Paired replacements in a two-helix minibinder against a DUF5067 domain-containing protein

The target is a bacterial DUF5067 domain-containing protein.

Target sequence: MSLLVLSTLLSACSTVSGSPASQSAPAPDEVLATSIGTYENRTLLVPDGRLALTALHKGKDYQGKPMFYVLFELTNTTEKTQNIQLMIQSFMEVSQTVHGKAQNLQYAVLTDSPFQDKLDRLADEINPGETIQGAYPYEFINENKPVHFKFRDRLLSLDEPIASEEITITEKSLVR

Starting binder, a minibinder: MDKKIIAILYEILQKLQKINKEVKKELRKAKDDGDKEDFEILAKLEKFLNKIMDYIIEQIFKQ

Here is the predicted structure of the unmutated complex.
Amino acid sequence: MSLLVLSTLLSACSTVSGSPASQSAPAPDEVLATSIGTYENRTLLVPDGRLALTALHKGKDYQGKPMFYVLFELTNTTEKTQNIQLMIQSFMEVSQTVHGKAQNLQYAVLTDSPFQDKLDRLADEINPGETIQGAYPYEFINENKPVHFKFRDRLLSLDEPIASEEITITEKSLVR
Amino acid sequence: MDKKIIAILYEILQKLQKINKEVKKELRKAKDDGDKEDFEILAKLEKFLNKIMDYIIEQIFKQ
Repeated sequence: MSLLVLSTLLSACSTVSGSPASQSAPAPDEVLATSIGTYENRTLLVPDGRLALTALHKGKDYQGKPMFYVLFELTNTTEKTQNIQLMIQSFMEVSQTVHGKAQNLQYAVLTDSPFQDKLDRLADEINPGETIQGAYPYEFINENKPVHFKFRDRLLSLDEPIASEEITITEKSLVR
Repeated sequence: MDKKIIAILYEILQKLQKINKEVKKELRKAKDDGDKEDFEILAKLEKFLNKIMDYIIEQIFKQ
């Protein structure tokens, strides 16, 4: 891995933008994805929307097994009404590593939730320019291991993540 | 042709979301009524519906 990544990015013109150029040899698609949007302070900004993670809370599913909520604020900046559940999955992929392989976390079924109104929004639509607050419930595979968040804009057919973050979720991981 | 497939997938997703909403209502009722058999069936159905919705959404992105 060489400083050619810096030169290849030609963000050496980054004297104007201040883009980070110290990443090791990213794939060409990864370079394009990072130039399309930003992820800072747990807020994703991409051409098709804005997704801010406002809280991460632990809970129990209908069987008493560990789960967690991702509370979020979502803005639709496309010109079309969008399905909220689909839009969240276009921006965020959530997984844990099991035996060296990433496994996407599954939807957690709940019987009672302090966030039921926000959970119910997943079946709704979001109009152009509209901002909503919602929640997505995930089953842990292992409550004591980090959760991998990958952020991208799949509405642009770009599979390469713009950013990723590993978070070990505790009772007080994130509150906004 | 791909546009027709995507439109069908969106229609399926919307229908599944409506069914899931009704399943959630029945799940809460089964819990409140103490109907343990219905509760377990409905909870498993909600989980299965969400797996199908995840699959449909993934297919939409692949188009």

All structures and effects described here are computed by a prediction model, and no experiment has confirmed them.

According to the prediction, the Q17Y + M53S variant binds the target better than the starting design, its parent. On the binder's helix 1, Gln17 hydrogen-bonds to the target's Asn83 and Gln85 and touches Asn83 and Ala123. Tyr17 instead lies against Asn83, Gln85 and Leu86 and hydrogen-bonds to Gln89. On helix 2, Met53 has only marginal contact with the target's Gln85, whereas Ser53 hydrogen-bonds to Gln89. The larger aromatic surface at position 17 probably suits this part of the target, but the variant does not separate the two effects. Both replacements are carried forward.

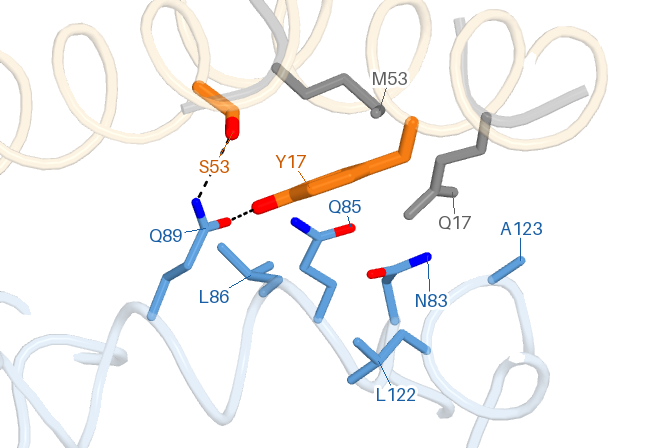
Close-up of Q17Y and M53S, with the old side chains gray, the new ones orange and the target's residues, among them Asn83, Gln85, Leu86 and Gln89, blue. Dashes in these pictures mark polar contacts in a single prediction; the text goes by what most predictions agree on, which may be fewer bonds.

For E40G + I57E, made in this new parent, predicted binding to the target is higher. Both positions are on helix 2. Glu40 only grazes the target's Tyr62 and Gln63, and Gly40 has no steady contact. Ile57 rests against the target's Leu86 and Gln89; Glu57 keeps both contacts and adds a hydrogen bond to Gln89. The binder also shifts, and its Tyr10 and Gln14 gain hydrogen bonds to the backbone of Asn83 and to Glu125. A polar side chain plausibly suits the glutamine better than isoleucine does, although the share of each replacement remains open. Both are carried forward, giving the next parent.

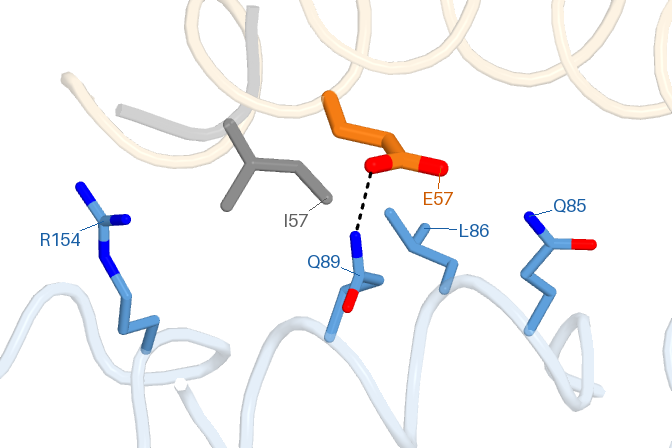
Close-up of I57E beside the target's Gln85, Leu86, Gln89 and Arg154.

As far as predicted binding to the target goes, Y17I + N50T is strongly detrimental. In the parent, Tyr17 lies against the target's Asn83, Gln85 and Ala123; Ile17 keeps the last two but loses Asn83. On helix 2, Thr50 retains Asn50's contact with the target's Tyr107. Elsewhere, the binder's Tyr10 and Gln14 lose their hydrogen bonds to the target. The smaller, non-aromatic isoleucine probably covers this patch less well, but the pair does not isolate it. The parent stands.

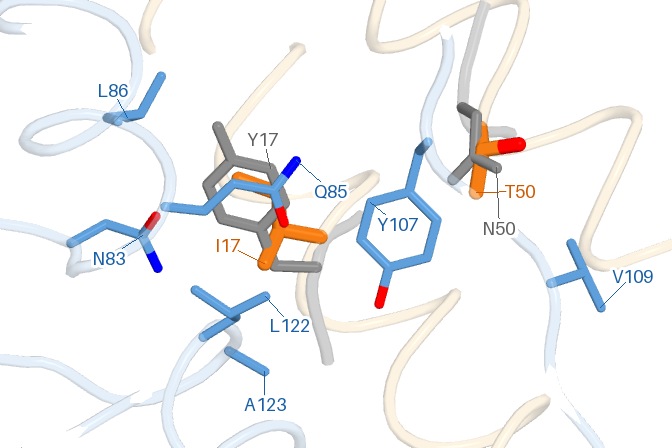
Close-up of Y17I and N50T, with the target's Asn83, Gln85, Tyr107 and Ala123 among the residues drawn.

With E57M + Q63M in place, predicted affinity for the target worsens markedly. Met57 still touches the target's Gln89 and reaches Ser90 and Arg154, but it gives up Leu86 and the hydrogen bond to Gln89. Gln63, the binder's last residue, has only slight contact with the target's Ser157, and Met63 has none that is steady. The binder shifts, and Tyr10 and Leu13 both lose contact with Leu86. Methionine's lack of charge and weak polarity may explain the lost hydrogen bond at position 57. Neither replacement is kept.

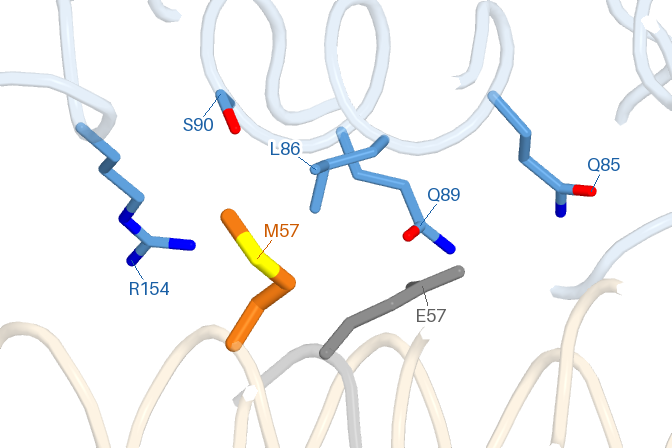
Close-up of E57M beside the target's Gln85, Leu86, Gln89, Ser90 and Arg154.

According to the prediction, the L27A + F61V variant binds the target far worse than the parent. Leu27, on helix 1, rests against the target's Thr111, while Ala27 makes no steady contact. Phe61, near the end of helix 2, lies against the target's Leu86, Gln89, Ser90 and Arg154; Val61 holds only the last two. Both replacements shrink a hydrophobic side chain, so lost surface is a likely cause, shared in unknown proportion. The parent is unchanged.

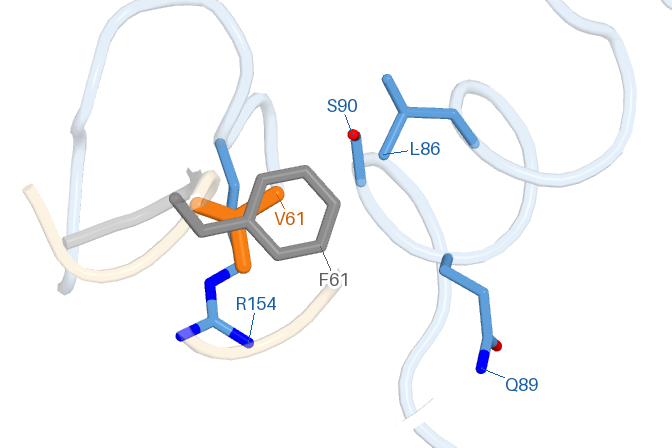
Close-up of F61V beside the target's Leu86, Gln89, Ser90 and Arg154.

For L13F + D54S, predicted binding to the target is much lower. On helix 1, Phe13 touches the target's Leu86 just as Leu13 does. On helix 2, Asp54 only skims the target's Gln89 and Gln106, whereas Ser54 hydrogen-bonds to Gln89. The contacts at the two positions therefore do not explain the loss. The binder does shift, however, and Tyr10 and Gln14 lose their hydrogen bonds to the target; the extra bulk of phenylalanine may contribute. Neither replacement is carried forward.

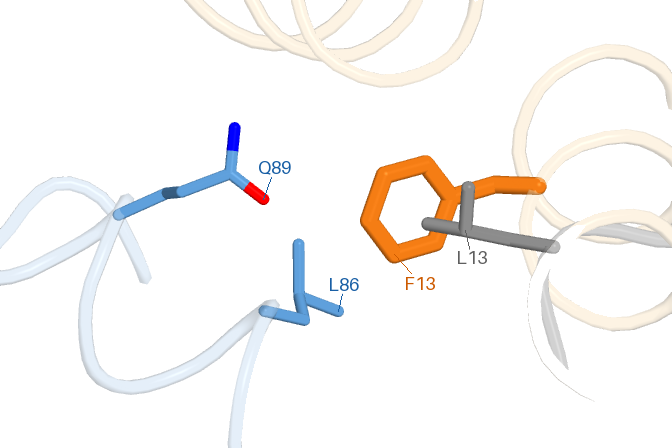
Close-up of L13F beside the target's Leu86 and Gln89.

As far as predicted binding to the target goes, K18R + D54N is neutral. Lys18, on helix 1, has little contact with the target's Ala123 and Asp124, while Arg18 forms a salt bridge with Glu125. On helix 2, Asn54 keeps the same slight contacts with the target's Gln89 and Gln106 as Asp54. Opposite charges account for the new salt bridge, but the contacts do not show why it brings no predicted gain. The parent stays as it is.

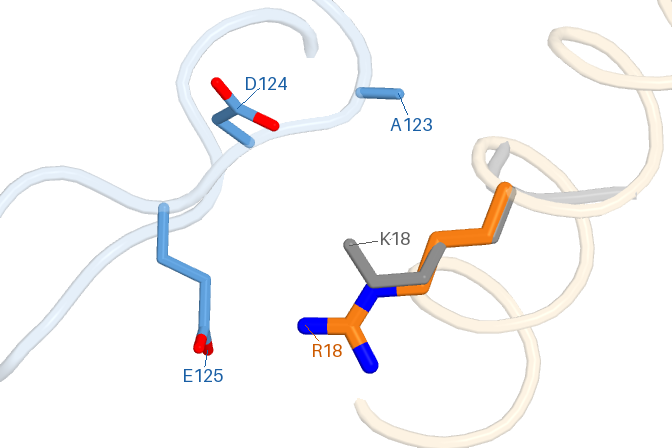
Close-up of K18R beside the target's Ala123, Asp124 and Glu125.

With Y10M + E57D, predicted affinity for the target falls by a large margin. Tyr10, on helix 1, lies against the target's Gln82 and Leu86 and hydrogen-bonds to the backbone of Asn83; Met10 has no steady contact. On helix 2, Asp57 exchanges Glu57's contacts with the target's Leu86 and Gln89 for a salt bridge with Arg154, and the binder shifts. Methionine lacks tyrosine's aromatic ring and polar group, which may account for the contacts lost at position 10. The effects of the two replacements cannot be separated, and the parent stands.

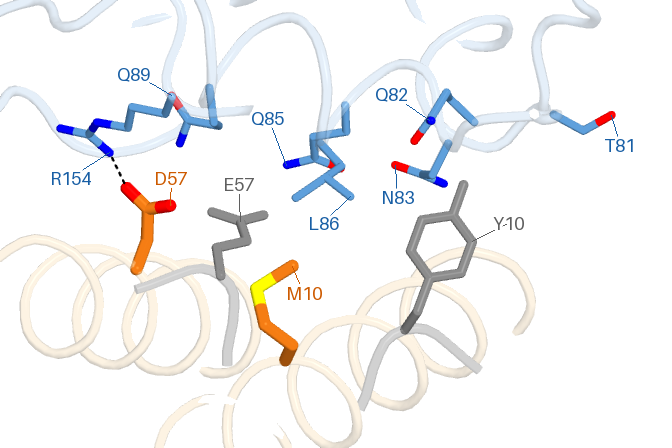
Close-up of Y10M and E57D, with the target's Gln82, Asn83, Leu86, Gln89 and Arg154 among the residues drawn.

According to the prediction, the E57L + F61Y variant binds the target worse than the parent. Leu57 touches the target's Leu86, Gln89 and Ser90 but has no hydrogen bond to Gln89. Tyr61 keeps Phe61's contact with Arg154 and adds Leu155 and Ser157, yet leaves Leu86, Gln89 and Ser90. The binder shifts as well, costing Tyr10 and Leu13 their contacts with Leu86. The more polar tyrosine may be less suited than phenylalanine to the surface around Leu86. Neither replacement is kept.

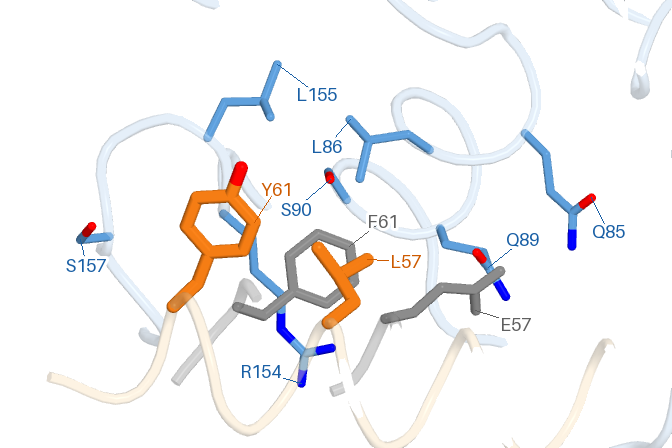
Close-up of E57L and F61Y, with the target's Leu86, Gln89, Arg154, Leu155 and Ser157 among the residues drawn.

For R28K + E46Q, predicted binding to the target is lower. On helix 1, Arg28 rests against the target's Thr111 and Gln116, whereas Lys28 forms a salt bridge with Asp112. On helix 2, Gln46 touches the target's Val109 as Glu46 does, without the charge. The binder's Lys24 also gains a hydrogen bond to Tyr107. The polar contacts thus increase while the prediction declines; one possible reason is that arginine's larger side chain covers more of the target than lysine's. The parent is unchanged.

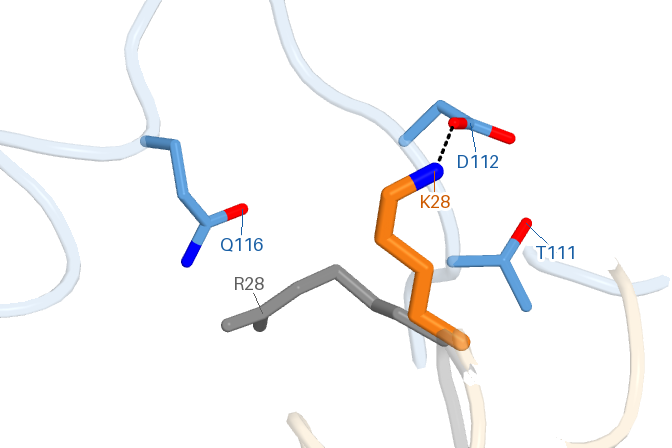
Close-up of R28K beside the target's Thr111, Asp112 and Gln116.

As far as predicted binding to the target goes, Y17T + F61Q is strongly detrimental. Thr17 touches the target's Asn83 and Leu86 but no longer Gln85 or Ala123. Gln61 keeps Arg154 and gains Leu158, while Phe61's contacts with Leu86, Gln89 and Ser90 disappear. The binder shifts, and Tyr10 separates from Leu86 and from the backbone of Asn83. Two aromatic side chains are removed at once, so the loss of hydrophobic surface is a reasonable explanation, though not one that can be assigned to either position. The parent stands.

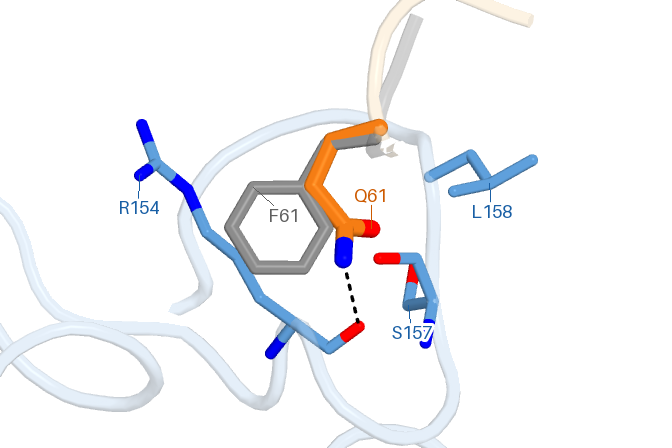
Close-up of F61Q, with the old binder laid onto the new pose, beside the target's Arg154, Ser157 and Leu158.

With K31P + F61I, predicted affinity for the target is much worse. Lys31, on helix 1, lies against and hydrogen-bonds to the target's Thr111 and forms a salt bridge with Asp112; Pro31 makes no steady contact. Ile61 keeps Phe61's contacts with the target's Leu86, Gln89 and Arg154 and loses only Ser90. Proline carries no charge to pair with Asp112, which probably contributes, but F61I may also play a part. Neither replacement is carried forward.

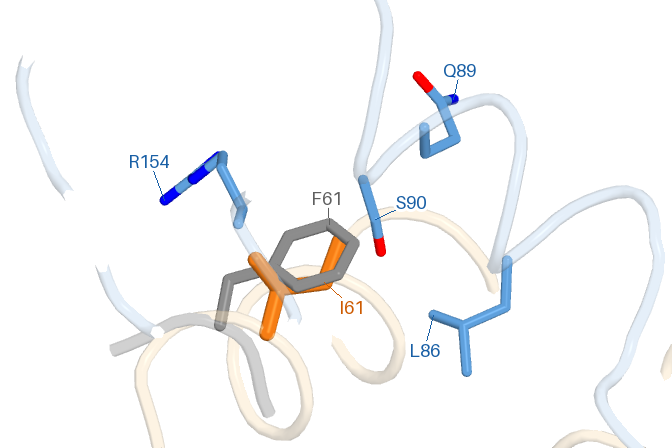
Close-up of F61I beside the target's Leu86, Gln89, Ser90 and Arg154.

According to the prediction, the E46L + E58Y variant binds the target worse than the parent. Both positions are on helix 2. Leu46 keeps Glu46's contact with the target's Val109 and adds Tyr107. Glu58 forms a salt bridge with the target's Arg154, whereas Tyr58 has little contact with it. Tyrosine has no negative charge to offer the arginine, a likely cost that the extra contact at position 46 does not offset. The separate effects remain unknown, and the parent is retained.

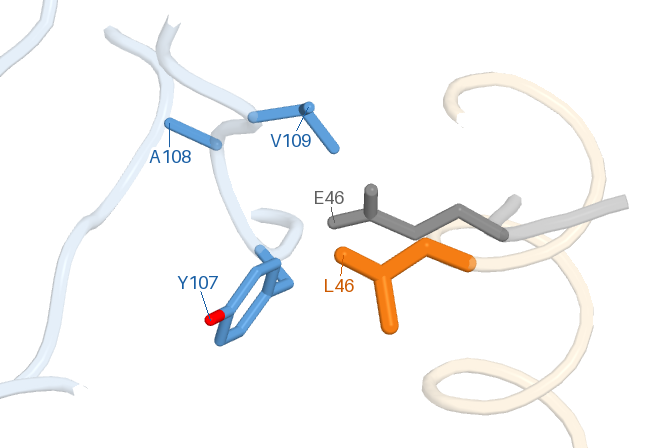
Close-up of E46L beside the target's Tyr107, Ala108 and Val109.

For K31R + E57D, predicted binding to the target is much lower. Arg31 still lies against the target's Thr111, but it hydrogen-bonds to Gln116 and loses the salt bridge with Asp112. Asp57 contacts and forms a salt bridge with the target's Arg154, leaving Leu86 and Gln89. The binder shifts, and Tyr10 and Leu13 lose contact with Leu86. Aspartate is shorter than glutamate, which may be why it does not hold the same contacts at position 57. The parent stands.

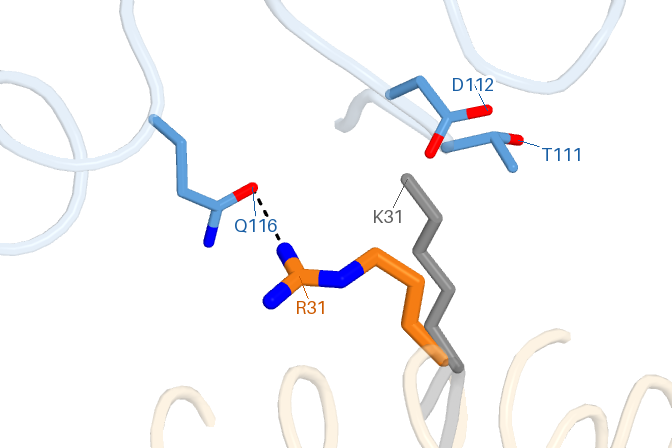
Close-up of K31R, with the old binder laid onto the new pose, beside the target's Thr111, Asp112 and Gln116.

As far as predicted binding to the target goes, K18R + L27A is detrimental. Arg18 again forms a salt bridge with the target's Glu125, while Ala27 loses Leu27's contact with Thr111. Lys31 loses its hydrogen bond to Thr111 and its salt bridge with Asp112, and the binder's Asp32 comes close to Asp112, a pairing of like charges. Because K18R is neutral alongside D54N, the small alanine at position 27 is the likelier source of the loss, though not a proven one. Neither replacement is kept.

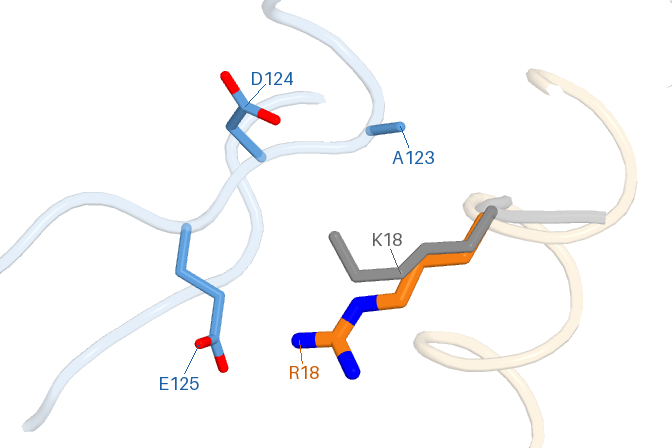
Close-up of K18R, here combined with L27A, beside the target's Ala123, Asp124 and Glu125.

With Y17F + K21F, predicted affinity for the target worsens. Both positions are on helix 1. Phe17 keeps the target's Asn83 and Gln85 but exchanges Ala123 for Leu86. Phe21 touches Asp120 and Ala123, as Lys21 does. Tyr10 and Gln14 lose their hydrogen bonds to the target. Phenylalanine cannot offer a positive charge to the acidic Asp120, which may matter, but the pair leaves the contribution of each position unresolved. The parent is unchanged.

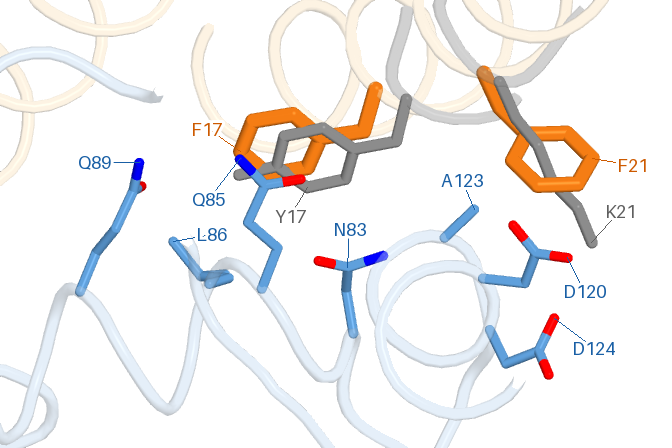
Close-up of Y17F and K21F, with the target's Asn83, Gln85, Leu86, Asp120 and Ala123 among the residues drawn.

According to the prediction, the Y17K + K21F variant binds the target far worse than the parent. Neither Lys17 nor Phe21 is placed reliably in the model, so their contacts cannot be used to explain the result. The comparison with Y17F + K21F is still informative, since only residue 17 differs: the larger predicted loss suggests that lysine, which is charged and not aromatic, suits this position less well than phenylalanine. The parent stands.

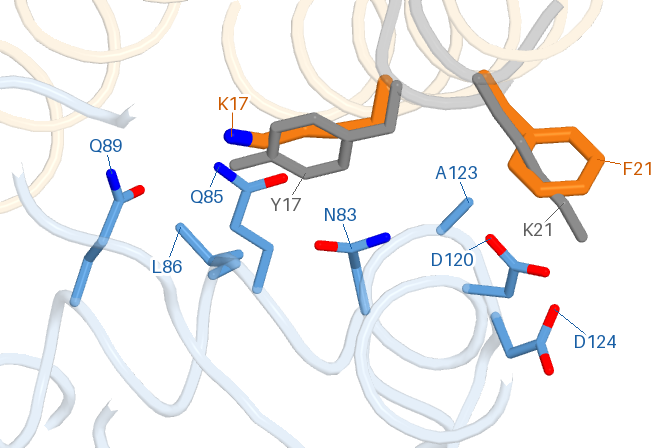
Close-up of Y17K and K21F, with the target's Asn83, Gln85, Leu86, Asp120 and Ala123 among the residues drawn.

The best design overall therefore carries Q17Y, M53S, E40G and I57E, and is predicted to bind the target better than the starting design.

Best design: MDKKIIAILYEILQKLYKINKEVKKELRKAKDDGDKEDFGILAKLEKFLNKISDYIEEQIFKQ

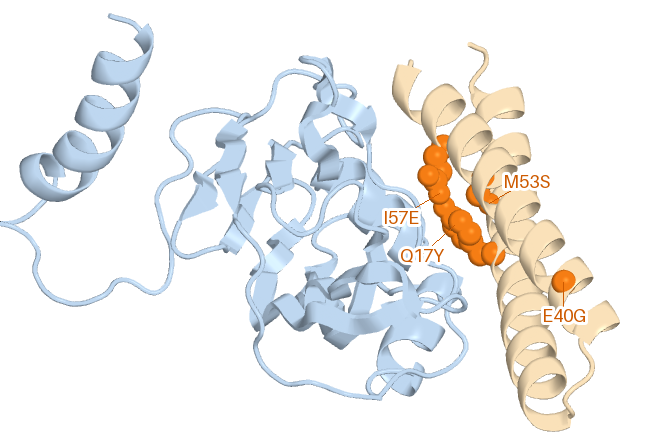
The whole final complex, with the target pale blue, the binder pale orange and the side chains that differ from the start shown as orange spheres.

The predictions favor a binder that covers the target's Leu86 and Gln89 while matching the charges around them. Position 17 appears to need tyrosine: isoleucine, threonine, phenylalanine and lysine all occur in weaker variants. Position 61 favors phenylalanine, as valine, isoleucine, glutamine and tyrosine all accompany losses. Position 57 favors glutamate, which combines contact with Leu86 and a hydrogen bond to Gln89; methionine, leucine and aspartate do not reproduce this. Tyr10 is worth keeping for its contacts with Gln82, Leu86 and the backbone of Asn83. Towards Thr111 and Asp112, the predictions favor leucine at position 27, arginine at 28 and lysine at 31, and Glu58 is a sensible partner for Arg154. Positions 18 and 54 look more tolerant, since K18R + D54N changes nothing overall. What to avoid is trimming the hydrophobic side chains, removing charges that face opposite charges, and assuming that any new hydrogen bond or salt bridge is a gain, because several weaker variants acquire them. Almost all of these lessons come from paired replacements, so they are preferences to test one position at a time.